The target is a GFA family protein from Burkholderiaceae, possibly one domain of it.

Target sequence: MVDGRPFNSTVCHCSDCRRAAAAPLVACFSVKSENFHLTRGTPRTFASSAWGTRSFCSECGTQLTFVHAELPGEVDVTTCSLDMPESIPPTDHVHTASRLPWMHLADALPKHSGRRPPV

Starting binder, the first baseline: SRRRRRLEARLKRLYARNWRLQDQRDAVEGQGGGYWFQNPALAAEHASLERQMRATDRQIWRVQRLLAAA

This is the structural model for those sequences.
Amino acid sequence: MVDGRPFNSTVCHCSDCRRAAAAPLVACFSVKSENFHLTRGTPRTFASSAWGTRSFCSECGTQLTFVHAELPGEVDVTTCSLDMPESIPPTDHVHTASRLPWMHLADALPKHSGRRPPV
Amino acid sequence: SRRRRRLEARLKRLYARNWRLQDQRDAVEGQGGGYWFQNPALAAEHASLERQMRATDRQIWRVQRLLAAA
């Protein structure tokens, strides 16, 4: 469960996210770590890299979170792990340079070739 | 301590290198209309970037362990 205000809701096309989820793209958003509370399931974590830790539900296999070692106060949450993922629609796409060439999207959201530019 | 500060500075540089390598890999993956693997030069560049990212990952892991032991 997520109690805080989500931010940076996006669709990520990077190859790391695709491999981790076994999917052509991944919808995710960020919350402050203090506002993230798992209300059910038994999460397990693993260090997917030296700079990133992912969690998943050990009972159903759902990918849940990613935490970057440089940003310990934030948690990235997979949008589709929520009961109502439609409540947190993406606001942009990131890493579209890495988009799989057979994946075609018709939406009008901003598309960033890499990371979202700073404001 | 002086040793701890040096390790933290090294870790910061390694994270910066990792971000730079990720940006470069994104750029390669977008070339060739997204079919980068069909171009031998792009495939070689991608493989080199992946090797460098794995090497950087190992260095980050080592520094993290040294900092945890301090």

Both the structures and the effects on binding are computed, the effects by scoring modelled interfaces; none of it is measured.

## Trial 1

This variant carries four substitutions: arginine 25 to histidine, glycine 30 to tryptophan, glycine 34 to methionine and tyrosine 35 to histidine. In the baseline, Arg25 on helix 1 forms a salt bridge with the target's Asp16 and a hydrogen bond with its Ser15. Gly30, near the end of that helix, shares a backbone-to-backbone hydrogen bond with target Ala97. In the loop that follows, Gly34 just grazes target Pro101, while Tyr35 rests firmly against it.

Predicted binding is weaker, and the baseline stays as it is. The variant's modelled pose is too uncertain to read contacts from. One plausible factor is bulk: tryptophan is far larger than the glycine it replaces beside Ala97. With four changes at once, none can be singled out.

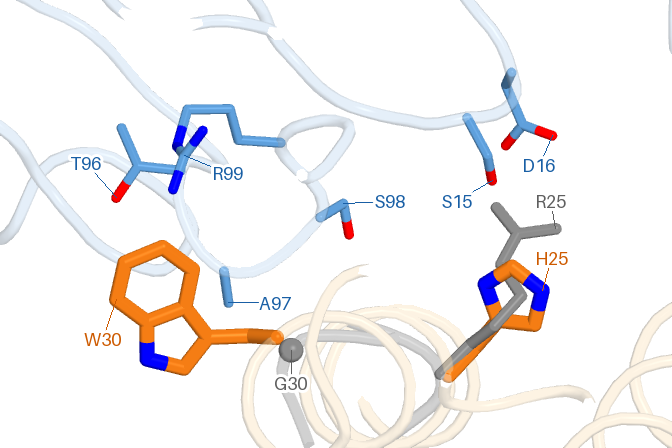
Close-up of glycine 30 to tryptophan and arginine 25 to histidine, laid onto the earlier design's pose, near target Ser15, Asp16 and Ala97; the old side chains are gray, the new ones orange and the target's residues blue. Only one of the repeated predictions is pictured each time, with dashes for its possible hydrogen bonds; the discussion ignores those that don't recur across predictions.

## Trial 2

Two substitutions are made: aspartate 26 to glutamate on helix 1, and glutamine 64 to arginine on helix 2. Asp26 hydrogen-bonds to the target's His95 and Ser98 and lies against His95. Gln64 hydrogen-bonds to the backbone of target Ala50.

This pair is predicted to strengthen binding, and both substitutions enter the baseline. Glu26 gives up the bond to Ser98 but keeps the one to His95, and now also touches Ala97. Arg64 still bonds to the Ala50 backbone. Glutamate's extra length, with the same charge, may help it cover both His95 and Ala97, though the pair is not separated here.

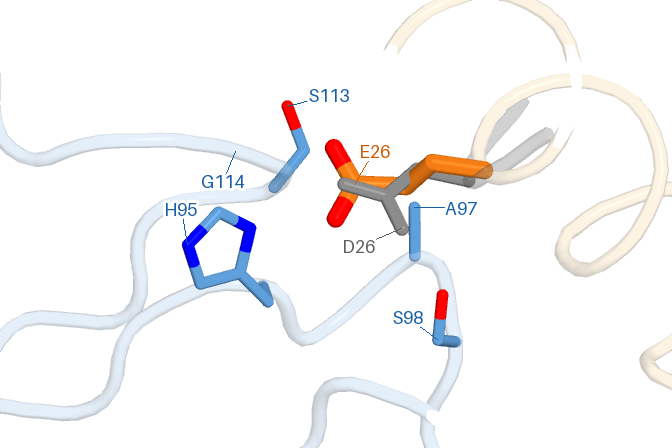
Close-up of aspartate 26 to glutamate, with target His95, Ala97 and Ser98.

## Trial 3

Here the substitutions are aspartate 23 to glutamine, glutamate 29 to aspartate, tyrosine 35 to isoleucine and isoleucine 60 to valine. Asp23 on helix 1 forms a salt bridge with the target's Arg115. Glu29, further along, hydrogen-bonds to target Ser15 and Ser98. Tyr35 covers Pro101 from the loop, and Ile60 on helix 2 sits against Ala50.

Predicted binding is much weaker, so the baseline is kept. No reliable set of new contacts emerges from the model. Glutamine carries no charge and cannot form a salt bridge with Arg115, which may account for part of the large loss; the other three changes may contribute too.

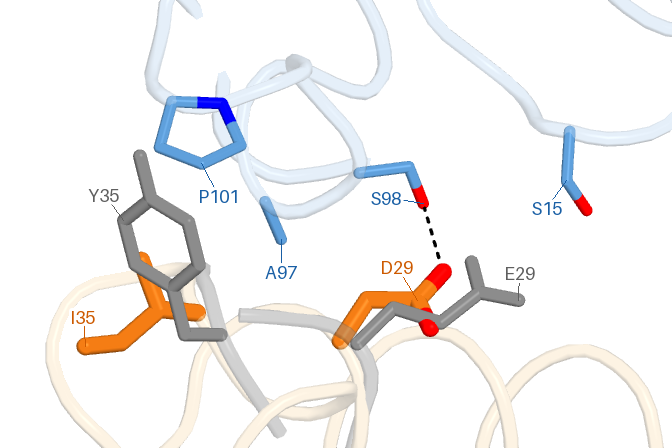
Close-up of glutamate 29 to aspartate and tyrosine 35 to isoleucine, with target Ser15, Ser98 and Pro101.

## Trial 4

The variant combines tyrosine 15 to histidine with isoleucine 60 to alanine. Tyr15, on helix 1, lies against the target's Trp51, Ala69 and Glu70. Ile60, on helix 2, presses on target Ala50.

Predicted binding is improved, and the baseline takes up both. His15 touches Trp51, His68 and Glu70, while Ala60 now meets Trp51 instead of Ala50. Nearby, the binder's Lys12 gains a salt bridge with Glu70 and Leu14 reaches Trp51, although Trp19 loses its contacts with His68 and Glu70, and Asp57 no longer rests on Ala50. The smaller side chains may let the helices settle differently around Trp51; which one matters more is unknown.

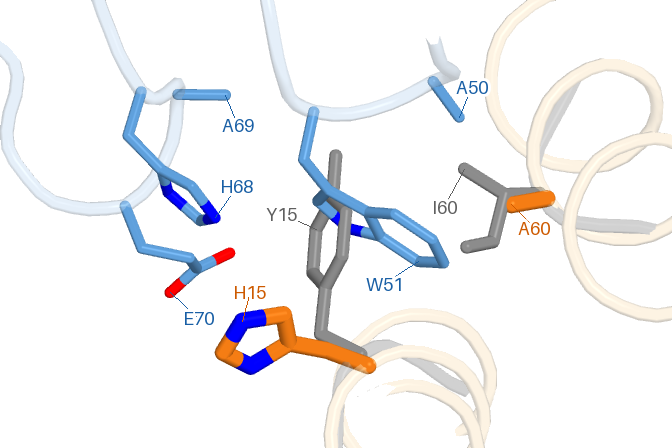
Close-up of tyrosine 15 to histidine and isoleucine 60 to alanine, with target Trp51, His68 and Glu70.

## Trial 5

Arginine 25 becomes valine and aspartate 57 becomes glutamate. In the current baseline, Arg25 holds its salt bridge with target Asp16. Asp57, on helix 2, lies against Ser49 and hydrogen-bonds to the backbone of Ala50.

The variant is predicted to weaken binding and is set aside. Val25 makes no lasting contact with the target. Glu57 retains Asp57's contacts and adds packing against Ala50. Elsewhere, Glu26 loses Ala97 and Glu29 loses its bond to Ser15. The likelier cause is at position 25, since valine has no charge to pair with Asp16, but the two changes are not tested apart.

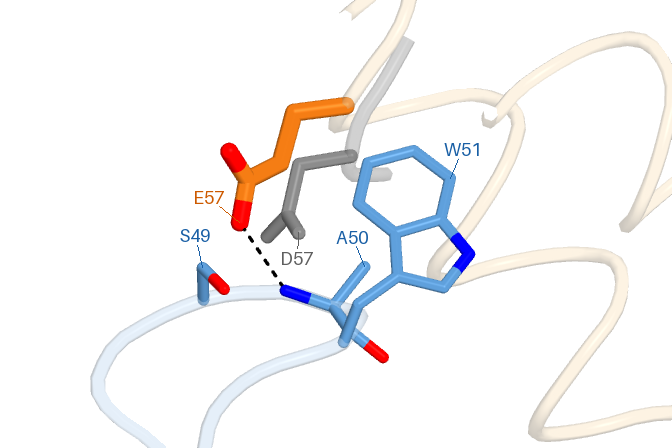
Close-up of aspartate 57 to glutamate, with target Ser49 and Ala50.

## Trial 6

Histidine 15 returns to tyrosine, and glutamate 26 becomes alanine. His15 touches target Trp51, His68 and Glu70; Glu26 hydrogen-bonds to His95 and lies against both His95 and Ala97.

Predicted binding is reduced, leaving the baseline unchanged. Tyr15 keeps Trp51 and His68 but loses Glu70. Ala26 only skims Ala97 and Ser98. Alanine's short, nonpolar side chain cannot hydrogen-bond to His95, which probably hurts, though the change at 15 may share the blame.

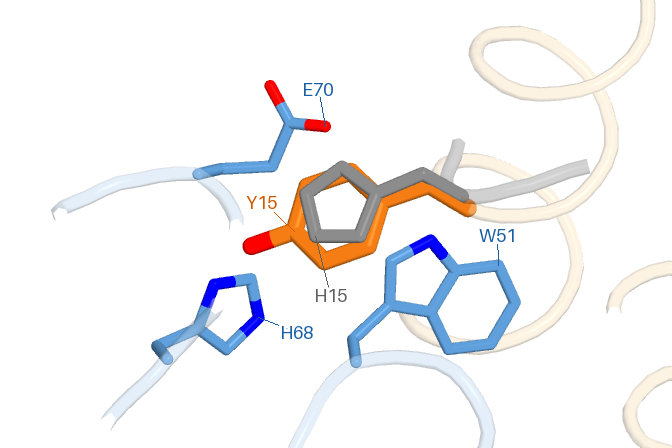
Close-up of histidine 15 to tyrosine, with target Trp51, His68 and Glu70.

## Trial 7

Two helix 2 residues change: glutamine 59 to methionine and tryptophan 61 to arginine. Gln59 has no lasting contact with the target. Trp61 spreads over the target's Ala47, Ser49 and Ala50.

Predicted binding is essentially unchanged, and the baseline stands. Met59 is as idle as the glutamine was. Arg61 still covers Ser49 and Ala50, and exchanges its packing on Ala47 for a hydrogen bond to that residue's backbone. A polar contact may here make up for the lost aromatic surface.

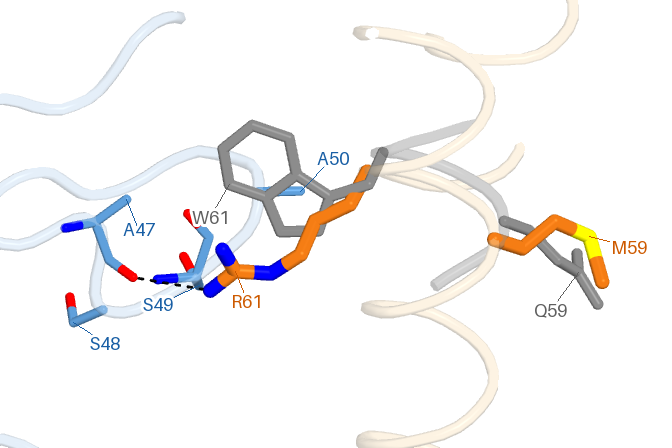
Close-up of tryptophan 61 to arginine and glutamine 59 to methionine, with target Ala47, Ser49 and Ala50.

## Trial 8

Four substitutions come together: histidine 15 to tyrosine, glutamate 26 to valine, aspartate 57 to leucine and arginine 64 to methionine. His15 touches Trp51, His68 and Glu70 on the target, and Glu26 bonds to His95. On helix 2, Asp57 and Arg64 both hydrogen-bond to the backbone of Ala50.

Predicted binding falls by a large margin, and the baseline is retained. The modelled pose is not dependable enough to list new contacts. Valine, leucine and methionine cannot make the side-chain hydrogen bonds of the residues they replace, a likely reason for the drop, but the loss cannot be divided among the four.

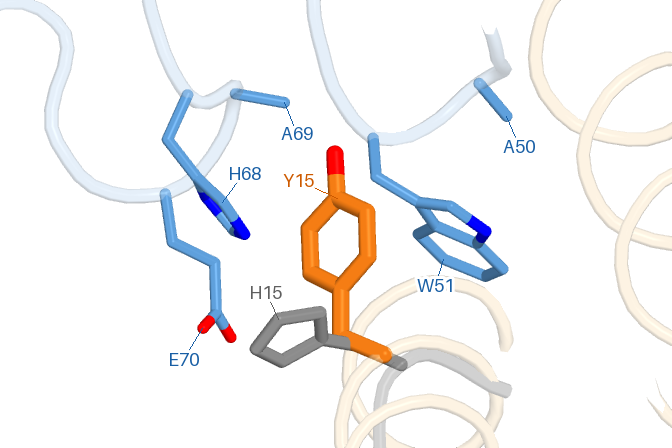
Close-up of histidine 15 to tyrosine, with target Trp51, His68 and Glu70.

## Trial 9

On helix 1, leucine 11 becomes glutamine and glutamate 29 becomes aspartate. Leu11 lightly brushes the target's Trp51. Glu29 hydrogen-bonds to Ser15 and Ser98 and rests on Ser98.

The prediction is weaker binding, so neither change is kept. Gln11 loses touch with the target, and Asp29 holds Ser98 but not Ser15. Lys12's salt bridge with Glu70, Leu14's contact with Trp51 and Glu26's contact with Ala97 also disappear. Aspartate is shorter than glutamate, which may be why it serves only one of the two serines; the share due to position 11 is unresolved.

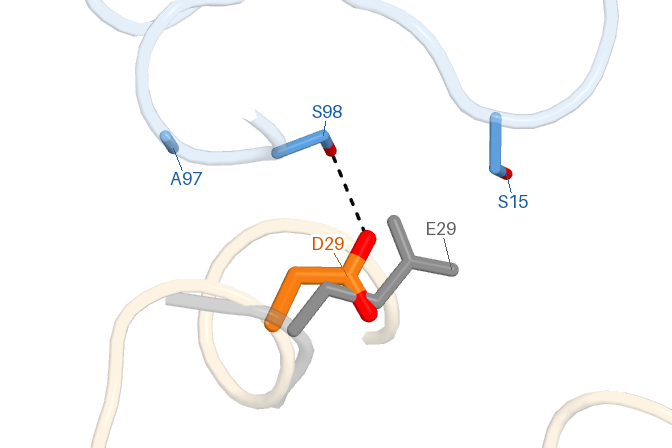
Close-up of glutamate 29 to aspartate, with target Ser15, Ala97 and Ser98.

## Trial 10

The loop's glycine 34 becomes glutamate, and threonine 56, at the start of the helix 2 contacts, becomes alanine. Gly34 has only a faint contact with target Pro101, and Thr56 a similarly faint one with Trp51.

Predicted binding is reduced, and the baseline remains. Yet Glu34 rests more fully on Pro101, and Ala56 touches Trp51 as lightly as before. The contacts do not explain this result.

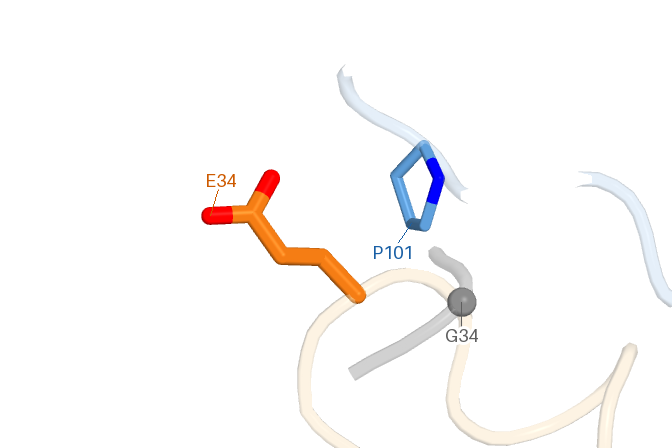
Close-up of glycine 34 to glutamate, with target Pro101.

## Trial 11

The substitutions are asparagine 18 to tyrosine, leucine 49 to isoleucine, tryptophan 61 to arginine and alanine 70 to glutamine. Asn18, on helix 1, lies against target Trp51. Trp61 covers Ala47, Ser49 and Ala50. Neither Leu49 nor Ala70 has a lasting contact with the target.

This variant is predicted to bind more strongly, and all four substitutions are carried forward. Tyr18 stays on Trp51, and Arg61 again bonds to the Ala47 backbone while covering Ser49 and Ala50. Positions 49 and 70 remain out of contact, and Lys12 loses its salt bridge with Glu70. Tyrosine offers Trp51 a larger, aromatic partner than asparagine does, a possible source of the gain, but the group is not taken apart.

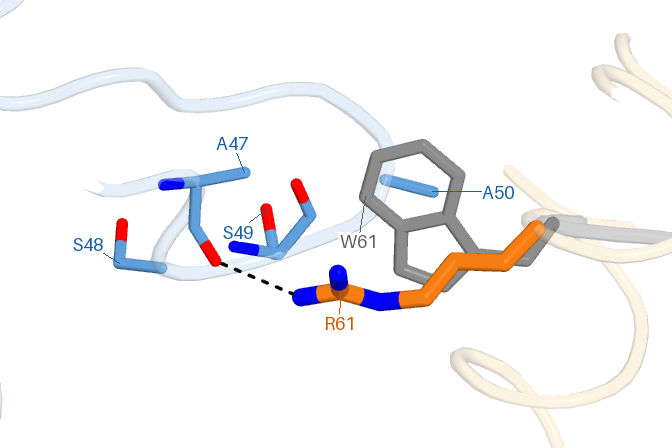
Close-up of tryptophan 61 to arginine, with target Ala47, Ser49 and Ala50.

## Trial 12

Four helix 1 residues change: histidine 15 to tryptophan, tryptophan 19 to glutamate, glutamate 26 to serine and glycine 30 to phenylalanine. His15 touches target Trp51, His68 and Glu70; Trp19 lies against Arg115; Glu26 bonds to His95; and Gly30 pairs with Ala97 through the backbone.

Binding is predicted to be weaker, and the baseline is not altered. Trp15 keeps all three neighbours, and Glu19 even gains a salt bridge with Arg115. Ser26, however, leaves His95 for a hydrogen bond to Ser98, and Phe30 touches Ala97 without the backbone bond. Serine's shorter side chain and phenylalanine's bulk may outweigh the new salt bridge.

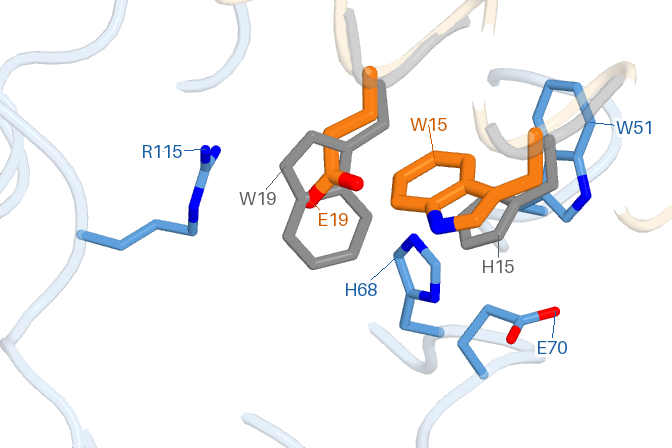
Close-up of histidine 15 to tryptophan and tryptophan 19 to glutamate, with target Trp51, Glu70 and Arg115.

## Trial 13

Glycine 30 becomes serine and arginine 64 becomes tryptophan. Gly30 has its backbone hydrogen bond with target Ala97, and Arg64 bonds to the backbone of Ala50.

Predicted binding holds about level, so the baseline stays. Ser30 preserves the backbone bond and adds a contact with Ala97. Trp64 preserves its bond as well and now lies against Ala50. Serine is small, which may be why it is tolerated where the backbone runs close to the target.

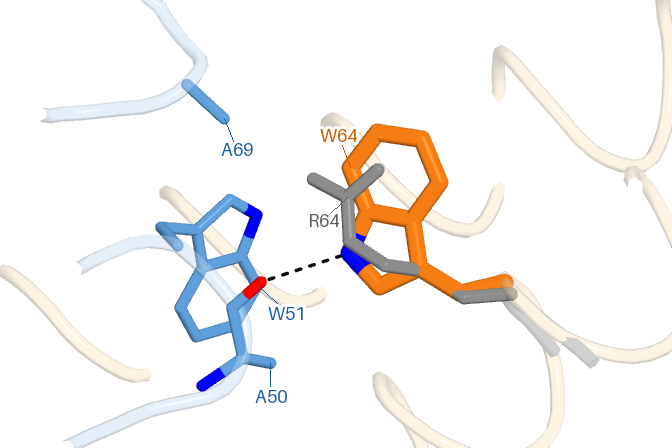
Close-up of arginine 64 to tryptophan, with target Ala50 and Trp51.

## Trial 14

Aspartate 23 becomes glutamate and glutamate 29 becomes leucine. Asp23 holds the salt bridge with target Arg115; Glu29 bonds to Ser15 and Ser98.

The pair is predicted to weaken binding and is not adopted. Glu23 maintains the salt bridge, while Leu29 merely rests on Ser98. Glu26 loses His95 and Ala97 and turns up against Cys14; Tyr18 gains Ser49, and Arg25 gains a bond to Ser15. Leucine cannot hydrogen-bond to the two serines, the likeliest weakness, though the change at 23 is not excluded.

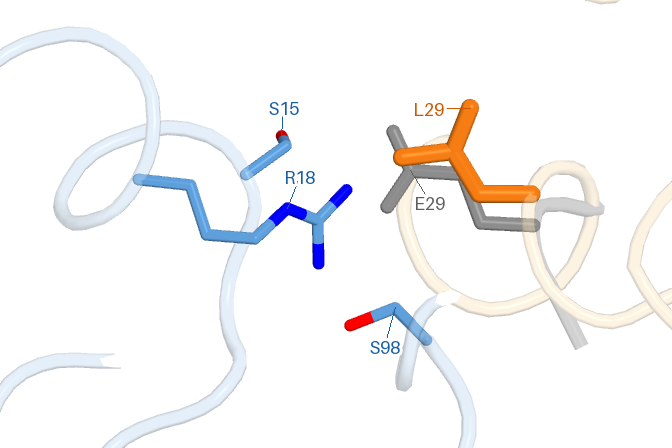
Close-up of glutamate 29 to leucine, with target Ser15 and Ser98.

## Trial 15

Tryptophan 19 becomes valine and arginine 64 becomes tryptophan. Trp19 lies against target Arg115, and Arg64 bonds to the backbone of Ala50.

Predicted binding is improved, and both substitutions join the baseline. Val19 has only a slight contact with Arg115. Trp64 keeps the bond and adds packing on Ala50, and Lys12 recovers its salt bridge with Glu70. Trp64's larger nonpolar surface may help, but alongside serine 30 it brought no predicted gain, so the credit stays open.

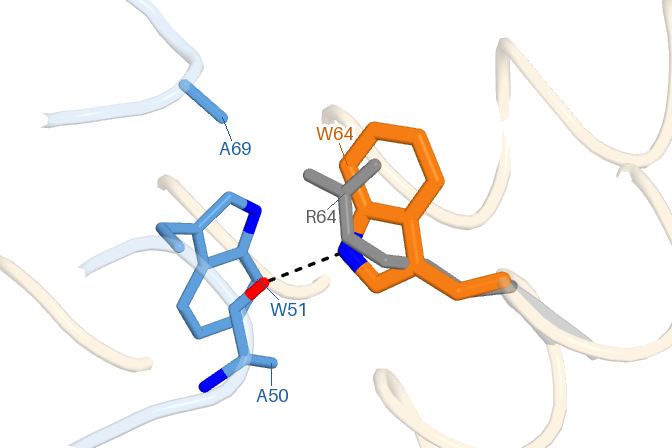
Close-up of arginine 64 to tryptophan, with target Ala50 and Trp51.

## Trial 16

Glutamate 8 becomes glutamine and glycine 30 becomes serine, both on helix 1. Glu8 has no lasting contact with the target, and Gly30 keeps its backbone bond with Ala97.

Predicted binding is unchanged, and the baseline stands. Gln8 remains out of contact. Ser30 again keeps the backbone bond and touches Ala97, consistent with a small residue being acceptable there.

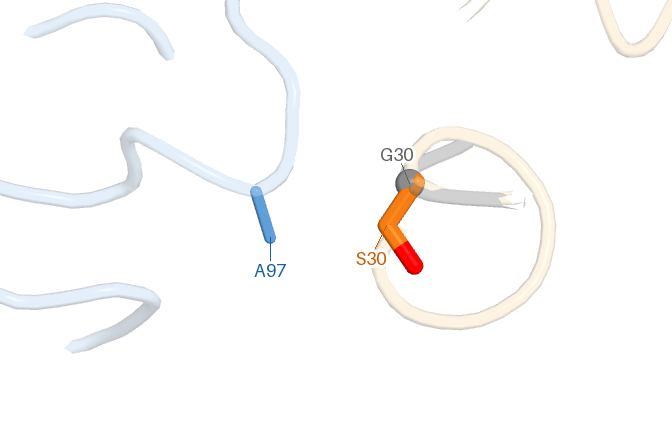
Close-up of glycine 30 to serine, with target Ala97.

## Where the baseline ends

The best design is the variant from trial 15, predicted to bind far more strongly than the starting binder.

Final binder: SRRRRRLEARLKRLHARYVRLQDQREAVEGQGGGYWFQNPALAAEHASIERQMRATDRQARRVWRLLAAQ

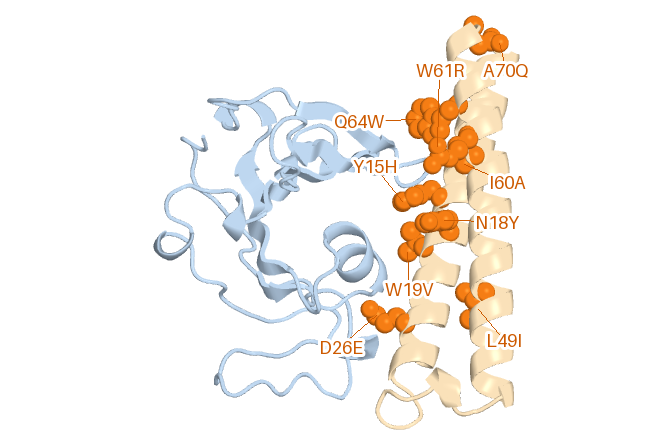
The whole final complex, with the target pale blue, the binder pale orange and the side chains that differ from the start shown as orange spheres.

## What this target wants from a binder

The predictions favor a helix 1 whose charged and polar residues match the target's own. Position 25 wants a positive charge for Asp16, and position 23 a negative one for Arg115. Position 26 favors glutamate, which reaches His95 and Ala97; alanine, valine and serine all appear in weaker variants. Position 29 also favors glutamate, for Ser15 and Ser98, with aspartate and leucine both faring worse. Nearly all of these tests include other changes, so each preference is a likelihood.

Around Trp51, the predictions favor histidine at 15, tyrosine at 18 and alanine at 60, each adopted as part of a group. At 30, the backbone bond to Ala97 calls for a small residue: glycine or serine, not tryptophan or phenylalanine.

On helix 2, side chains that hydrogen-bond to the target's backbone look useful. Aspartate at 57 and tryptophan at 64 do so at Ala50, and arginine at 61 does so at Ala47. In the loop, tyrosine at 35 against Pro101 is best left alone, as is glycine at 34, although the contacts give no clear reason for the latter.

What to avoid is losing charge opposite Asp16 or Arg115, placing nonpolar side chains where His95 or the serines are hydrogen-bonded, and adding bulk beside Ala97. More contact is not enough by itself: glutamate at 34 gains some in a variant predicted to be weaker, while valine at 19 gives some up in one predicted to be stronger.